How does a binder cover exposed hydrophobic side chains while also accommodating the charged groups beside them? That is the problem at this site on a nucleotidyltransferase family protein from Bacteroidota, where aromatic and aliphatic residues share the surface with aspartates, a lysine and an arginine.

Target sequence: MIPQQAAIQHYFGSQPVQKAYLFGSQARGEATTDSDIDILVELEPMVSLFDFVRMKLQLEDLLHLSVDLVSANGLSPHVKPYIDQDKMLIYEKTAN

Starting minibinder: MRLLRILAEAPPPERRRLLDGIYQELLANGAGDEPEAERWYRAVVRVVERHARIMRRARRAAQ

A model of the two together, with the target as the first chain:
């Protein structure tokens, strides 16, 4: 668990994000204080590249850290099995 | 996200050409002033290059 997790969850609650995962060094517990935060997101279908970049910039402003945001929707389907096996779910949109 | 896939899969010269076009679009369509447009452009480039790197590594792992 990282100290920024609650802020990330709160931010994604207002965004077109269905699921978010921490991956990379943060997910393995190997991060230093300067490490980028690697987040893999599953997005709603109509999110544009510019909406995605807006989310990255807003997260960086919110957290005062570099955020490496990766979209599952922006990768080809064949890539998904090769993404970090140690990834940790940190946000899932709640159905009401 | 179709544009992101196109950019990430493009050969590097084609990717650069397309990214240059995106930068000109950001300037023309008022992404704020020039420093804000540059900030946006750098973020676009980072996103595209990260996805390209992931796809490249996944192709090698599949071999």
């Amino acid at each position: 668990m990282i100290p920024q997790q609650a802020a990330i969850q709160h931010y994604f609650g207002s965004q077109p994000v269905q699921k978010a995962y921490l991956f990379g060094s943060q997910a393995r517990g190997e991060a230093t204080t300067d490490s980028d935060i690697d987040i893999l997101v599953e997005l709603e279908p109509m999110v544009s590249l510019f909406d995605f970049v807006r989310m990255k910039l807003q997260l960086e402003d919110l957290l005062h850290l570099s955020v490496d945001l990766v979209s599952a929707n922006g990768l080809s389907p064949h890539v998904k099995p090769y993404i970090d096996q140690d990834k940790m779910l940190i946000y899932e949109k709640t159905a009401n | 996200m179709r544009l992101l896939r196109i950019l990430a899969e493009a050969p590097p010269p084609e990717r650069r050409r397309l990214l240059d076009g995106i930068y000109q679009e950001l300037l023309a369509n008022g992404a704020g002033d020039e420093p804000e447009a540059e900030r946006w452009y750098r973020a676009v480039v980072r996103v595209v290059e990260r996805h390209a790197r992931i796809m490249r590594r996944a192709r090698r792992a599949a071999q």

All structures here are computed, and each effect on binding reflects a prediction model's assessment of the interface, not a measurement. Each design modifies the template, the best binder so far. The starting binder makes most of its contacts through its third helix.

## Design 1: W40->F

Problem: Binder W40, in helix 3, lies against target F50, V53, R54 and L57. What does W40->F do?

Solution: It is predicted to strengthen binding and becomes the template. F40 gives up target R54 but keeps the hydrophobic partners, and binder V44 now reaches target F50. The smaller ring probably lets the helix settle more snugly.

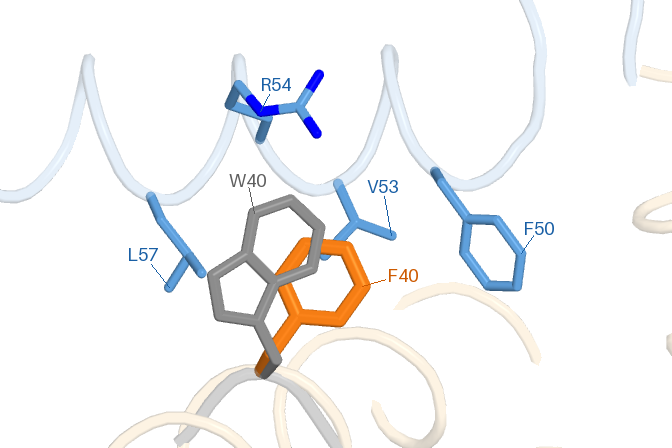
W40->F beside target F50, V53, R54 and L57, with the old side chain gray, the new one orange and target residues blue. Each close-up shows one of several predicted models, with close polar atoms joined by dashes; the text goes by what most predictions agree on, which may be fewer bonds.

## Design 2: Y41->H/V47->T/M55->W

Problem: In helix 3, Y41 has no consistent target partner, V47 touches target F52, V53 and K56, and M55 touches target L75. How does Y41->H/V47->T/M55->W fare?

Solution: Predicted binding strengthens, and all three substitutions join the template. H41 stays uninvolved, T47 keeps target F52 and V53, and W55 covers target G74 and L75 while hydrogen-bonding to the S71 backbone. The indole may supply the gain, but its effect is not isolated.

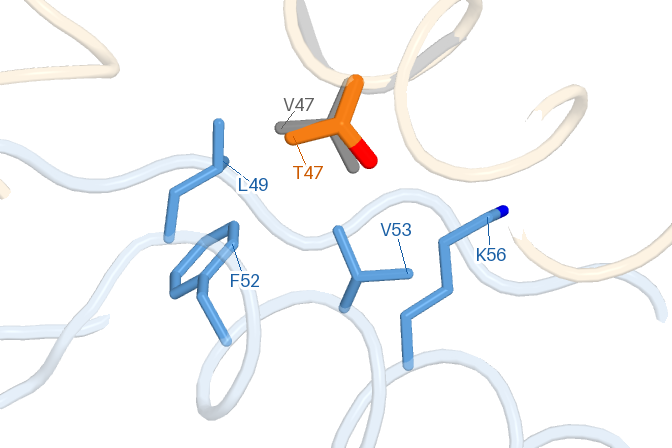
V47->T beside target L49, F52, V53 and K56.

## Design 3: I54->Q

Problem: I54, in helix 3, contacts target F23, V70 and I83. What follows from I54->Q?

Solution: This is predicted to weaken binding greatly. Q54 touches only target V79, suggesting that a polar amide suits this hydrophobic cluster poorly.

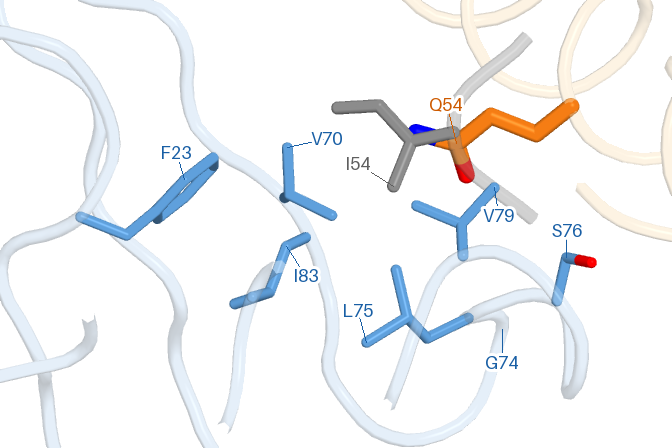
I54->Q with target F23, V70, V79 and I83.

## Design 4: L4->V/I22->L/R46->K

Problem: L4 in helix 1 touches target L49, and I22 in helix 2 touches target F50. R46 in helix 3 forms salt bridges with target D36 and D68, near K56. What about L4->V/I22->L/R46->K?

Solution: The combination is predicted to weaken binding. V4 and K46 keep the same partners, while L22 leaves target F50 and only grazes L49. Uncovering that ring may matter, though any of the three could contribute.

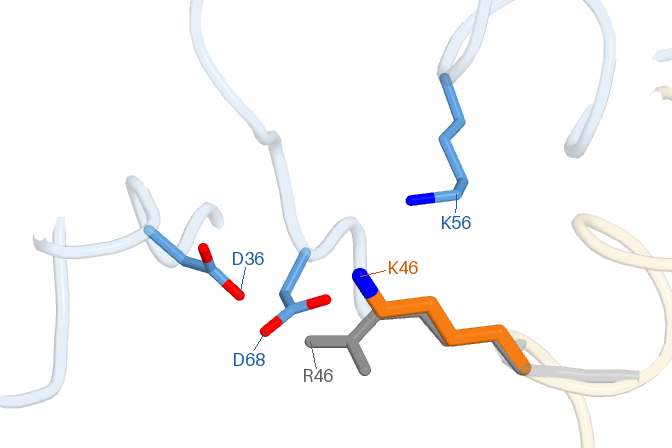
R46->K with target D36, K56 and D68.

## Design 5: L4->N/R46->K/R50->A

Problem: Binder L4 meets target L49, while R46 pairs with target D36 and D68, and binder R50 with target D38 and D68. What happens with L4->N/R46->K/R50->A?

Solution: Predicted binding weakens sharply. N4 shifts to target G74, K46 forms no salt bridge, and A50 just brushes target D68 and V70. Binder M1 also loses its hydrophobic contacts, so lost packing and lost charge pairing may both contribute.

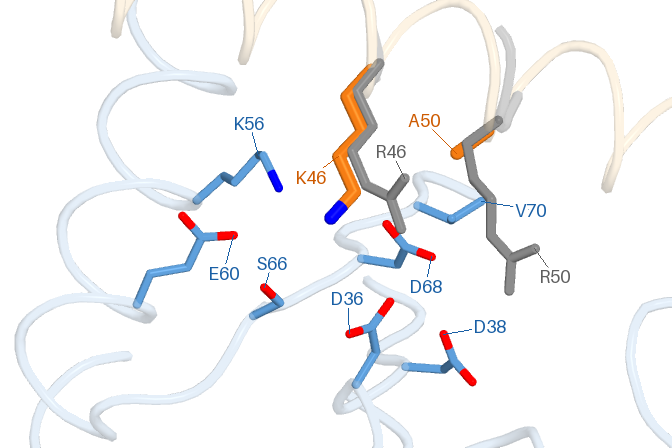
R46->K/R50->A with target D36, D38, K56, D68 and V70.

## Design 6: W55->Y/A58->L/A62->Y

Problem: Late in helix 3, W55 engages target S71, G74 and L75; A58 meets target Y82 and I83; and A62 meets target H78, V79 and Y82. How does W55->Y/A58->L/A62->Y compare?

Solution: It is predicted to weaken binding substantially. Y55 keeps target L75 and hydrogen-bonds to the G74 backbone, L58 touches only target V79, and Y62 only target Y82. Bulk replacing the alanines may displace the helix, although the effects cannot be separated.

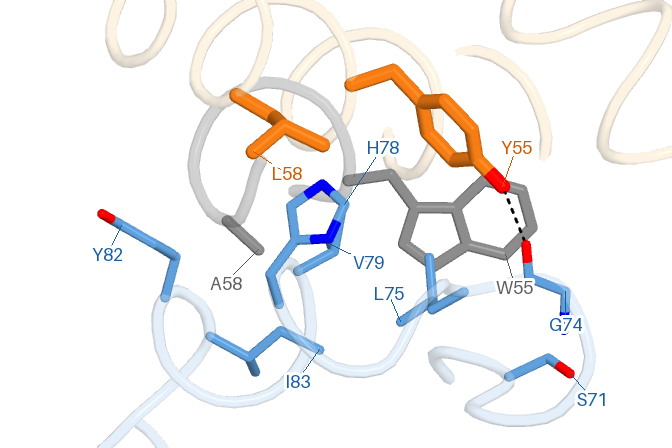
W55->Y/A58->L with target S71, G74, L75, V79, Y82 and I83.

## Design 7: A61->V

Problem: A61, near the end of helix 3, rests on target Y82. What does A61->V bring?

Solution: A large weakening of binding is predicted. V61 has no lasting contact, and binder I54 loses target I83. Valine branches close to the backbone, which may unsettle the helix end.

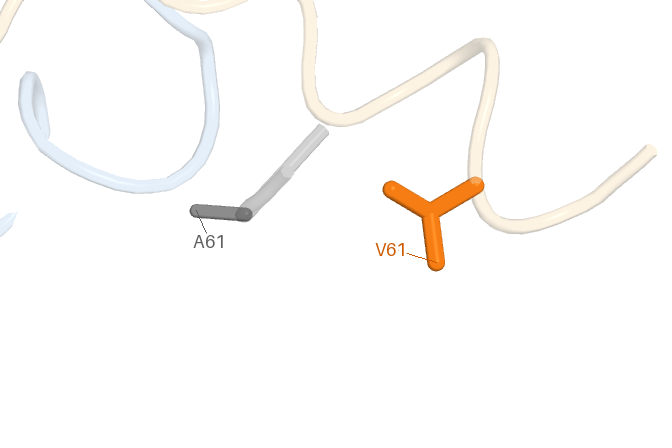
A61->V, with the old binder overlaid on the new pose.

## Design 8: A61->R

Problem: The template still has A61 against target Y82. What about A61->R?

Solution: This substitution is predicted to weaken binding. R61 retains target Y82, but binder W55 loses target G74 and its hydrogen bond to S71. The long side chain may shift how the helix sits.

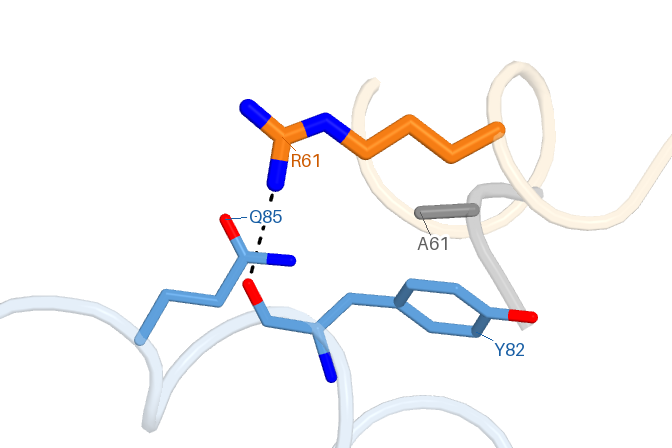
A61->R with target Y82 and Q85.

## Design 9: L7->D

Problem: L7, in helix 1, only skims target L49. What is the effect of L7->D?

Solution: Binding is predicted to weaken greatly. D7 finds no regular partner, and binder V44 loses target F50. The slight original contact does not explain so large an effect; perhaps the charge disturbs the binder's own packing.

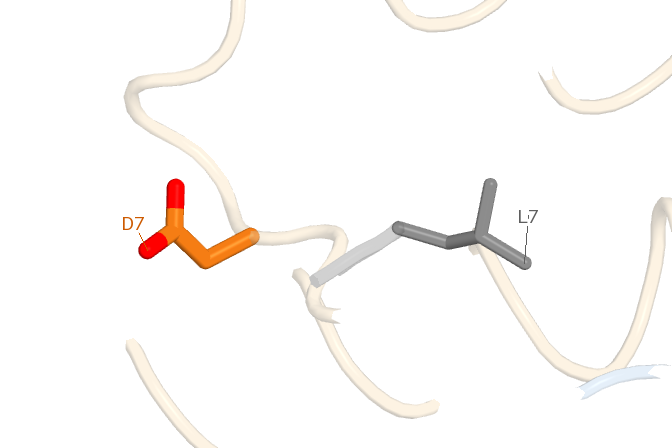
L7->D, with the old binder overlaid on the new pose.

## Design 10: T47->I/R59->Q/A61->L

Problem: In helix 3, T47 touches target F52 and V53, R59 touches target L75 and hydrogen-bonds to the G74 backbone, and A61 meets target Y82. Where does T47->I/R59->Q/A61->L lead?

Solution: Predicted binding is essentially unchanged, so the template stays. I47 adds target K56, Q59 hydrogen-bonds to target H78 instead, and L61 keeps target Y82. Gains may offset losses, which include salt bridges from binder R46 and R50.

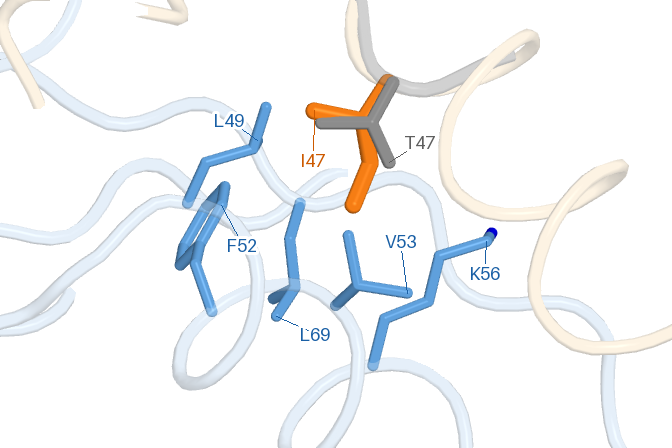
T47->I with target F52, V53 and K56.

## Design 11: H51->I/A58->M/A62->S

Problem: H51, midway along helix 3, contacts target F52, V70 and S71, hydrogen-bonding to the S71 backbone. Binder A58 and A62 both meet target Y82. How does H51->I/A58->M/A62->S fare?

Solution: The set is predicted to weaken binding severely. No reliable bound arrangement emerges, so contacts cannot explain the result.

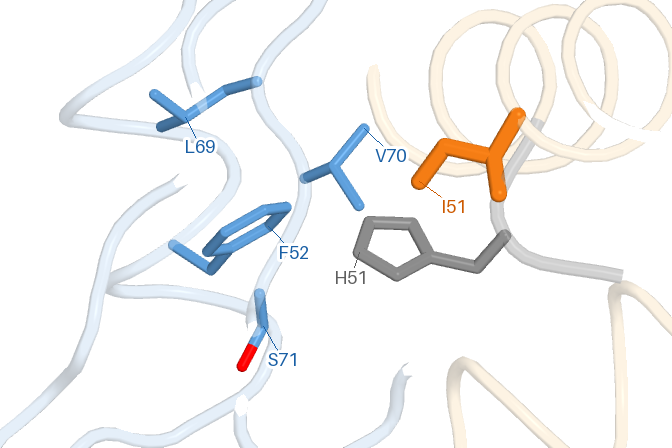
H51->I with target F52, L69, V70 and S71.

## Design 12: L4->Q

Problem: Binder L4 lies against target L49. What does L4->Q do?

Solution: Predicted binding weakens. Q4 moves to target G74, and binder M1 trades its backbone hydrogen bond with target V47 for one with L49. As with asparagine, a polar residue here seems to dislodge the N-terminus.

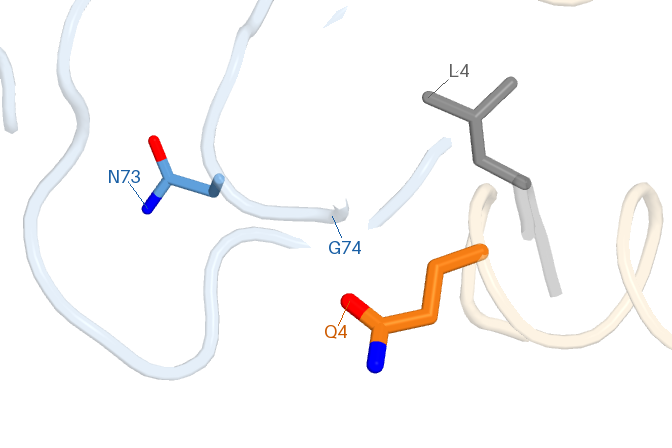
L4->Q near target N73 and G74, with the old binder overlaid on the new pose.

## Design 13: A58->S

Problem: Binder A58 sits against target Y82 and I83. What follows from A58->S?

Solution: The added hydroxyl is predicted to weaken binding. S58 holds neither contact, and binder I54 loses target I83, probably because this nonpolar spot cannot repay the cost of stripping water from serine.

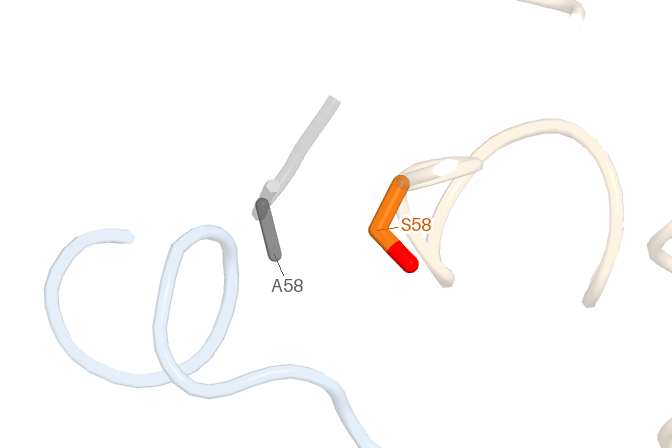
A58->S, with the old binder overlaid on the new pose.

## Design 14: R59->A

Problem: Binder R59 lies along target L75 and hydrogen-bonds to the G74 backbone. What happens with R59->A?

Solution: Much weaker binding is predicted. A59 makes no persistent contact, and binder R46 loses its salt bridges. A long hydrogen-bond donor, such as arginine or the earlier glutamine, may steady the helix against this target loop.

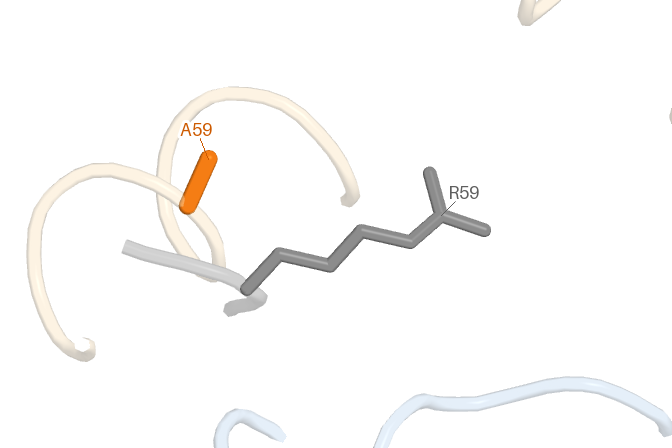
R59->A, with the old binder overlaid on the new pose.

## Design 15: F40->L

Problem: Binder F40 covers target F50, V53 and L57. How does F40->L compare?

Solution: It is predicted to weaken binding markedly. L40 touches target V53 and R54 but loses F50 and L57. Phenylalanine apparently fits this patch better than either the larger indole or the smaller aliphatic chain.

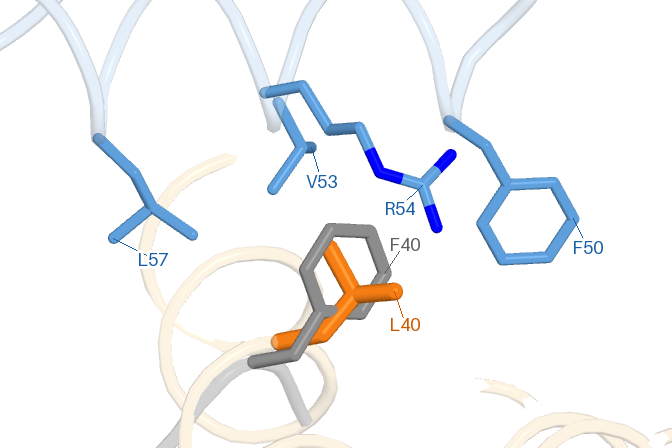
F40->L with target F50, V53, R54 and L57.

## Design 16: R50->L

Problem: R50, in helix 3, forms salt bridges with target D38 and D68. What does R50->L do?

Solution: It is predicted to strengthen binding and enters the template. L50 lies against target D68 and V70. Exposed salt bridges often yield little net energy, so covering nonpolar surface may be worth more here. The earlier alanine was probably too short to do so.

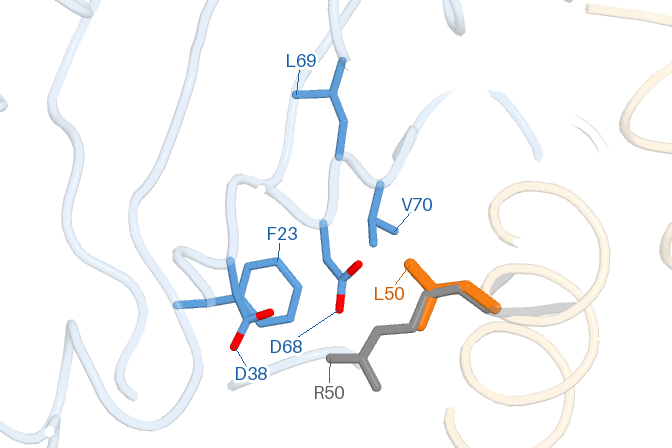
R50->L with target F23, D38, D68 and V70.

## What the target wants

The best design carries W40->F/Y41->H/V47->T/R50->L/M55->W and is predicted to bind far more strongly than the starting minibinder.

Final sequence: MRLLRILAEAPPPERRRLLDGIYQELLANGAGDEPEAERFHRAVVRTVELHARIWRRARRAAQ

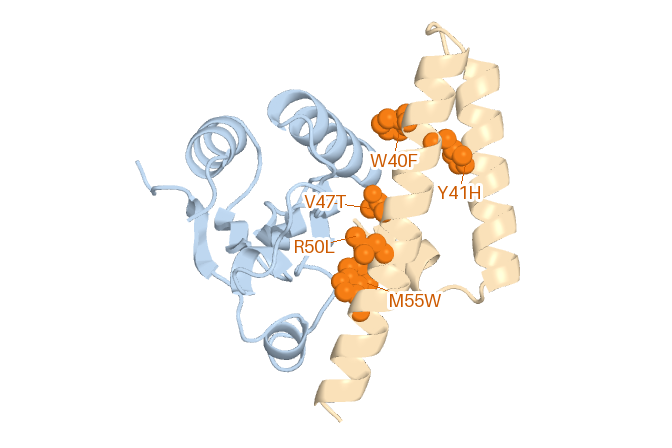
The final complex, with the target pale blue, the binder pale orange and the substituted side chains as orange spheres.

The predictions favor a largely hydrophobic face on helix 3, matched in size to each patch: phenylalanine at binder position 40 over target F50, V53 and L57, leucine at 50 beside target V70, and isoleucine at 54 against target F23 and V70. Near target Y82, they favor alanines at binder positions 58, 61 and 62, although 62 is changed only in combinations.

Polar groups appear useful where they have partners. Binder H51 and W55 hydrogen-bond to the target's S71 backbone, binder R59 to the target's G74 backbone, and binder R46 pairs with target D36 and D68. Of these, only R59 is tested alone. Outside helix 3, nonpolar binder M1, L4 and I22 cover target V47, L49 and F50, respectively.

The predictions argue against polar replacements at binder positions 4, 54 and 58, aspartate at 7, leucine at 40, alanine at 59, and valine or arginine at 61. At position 50, they prefer well-placed hydrophobic contact even at the price of salt bridges.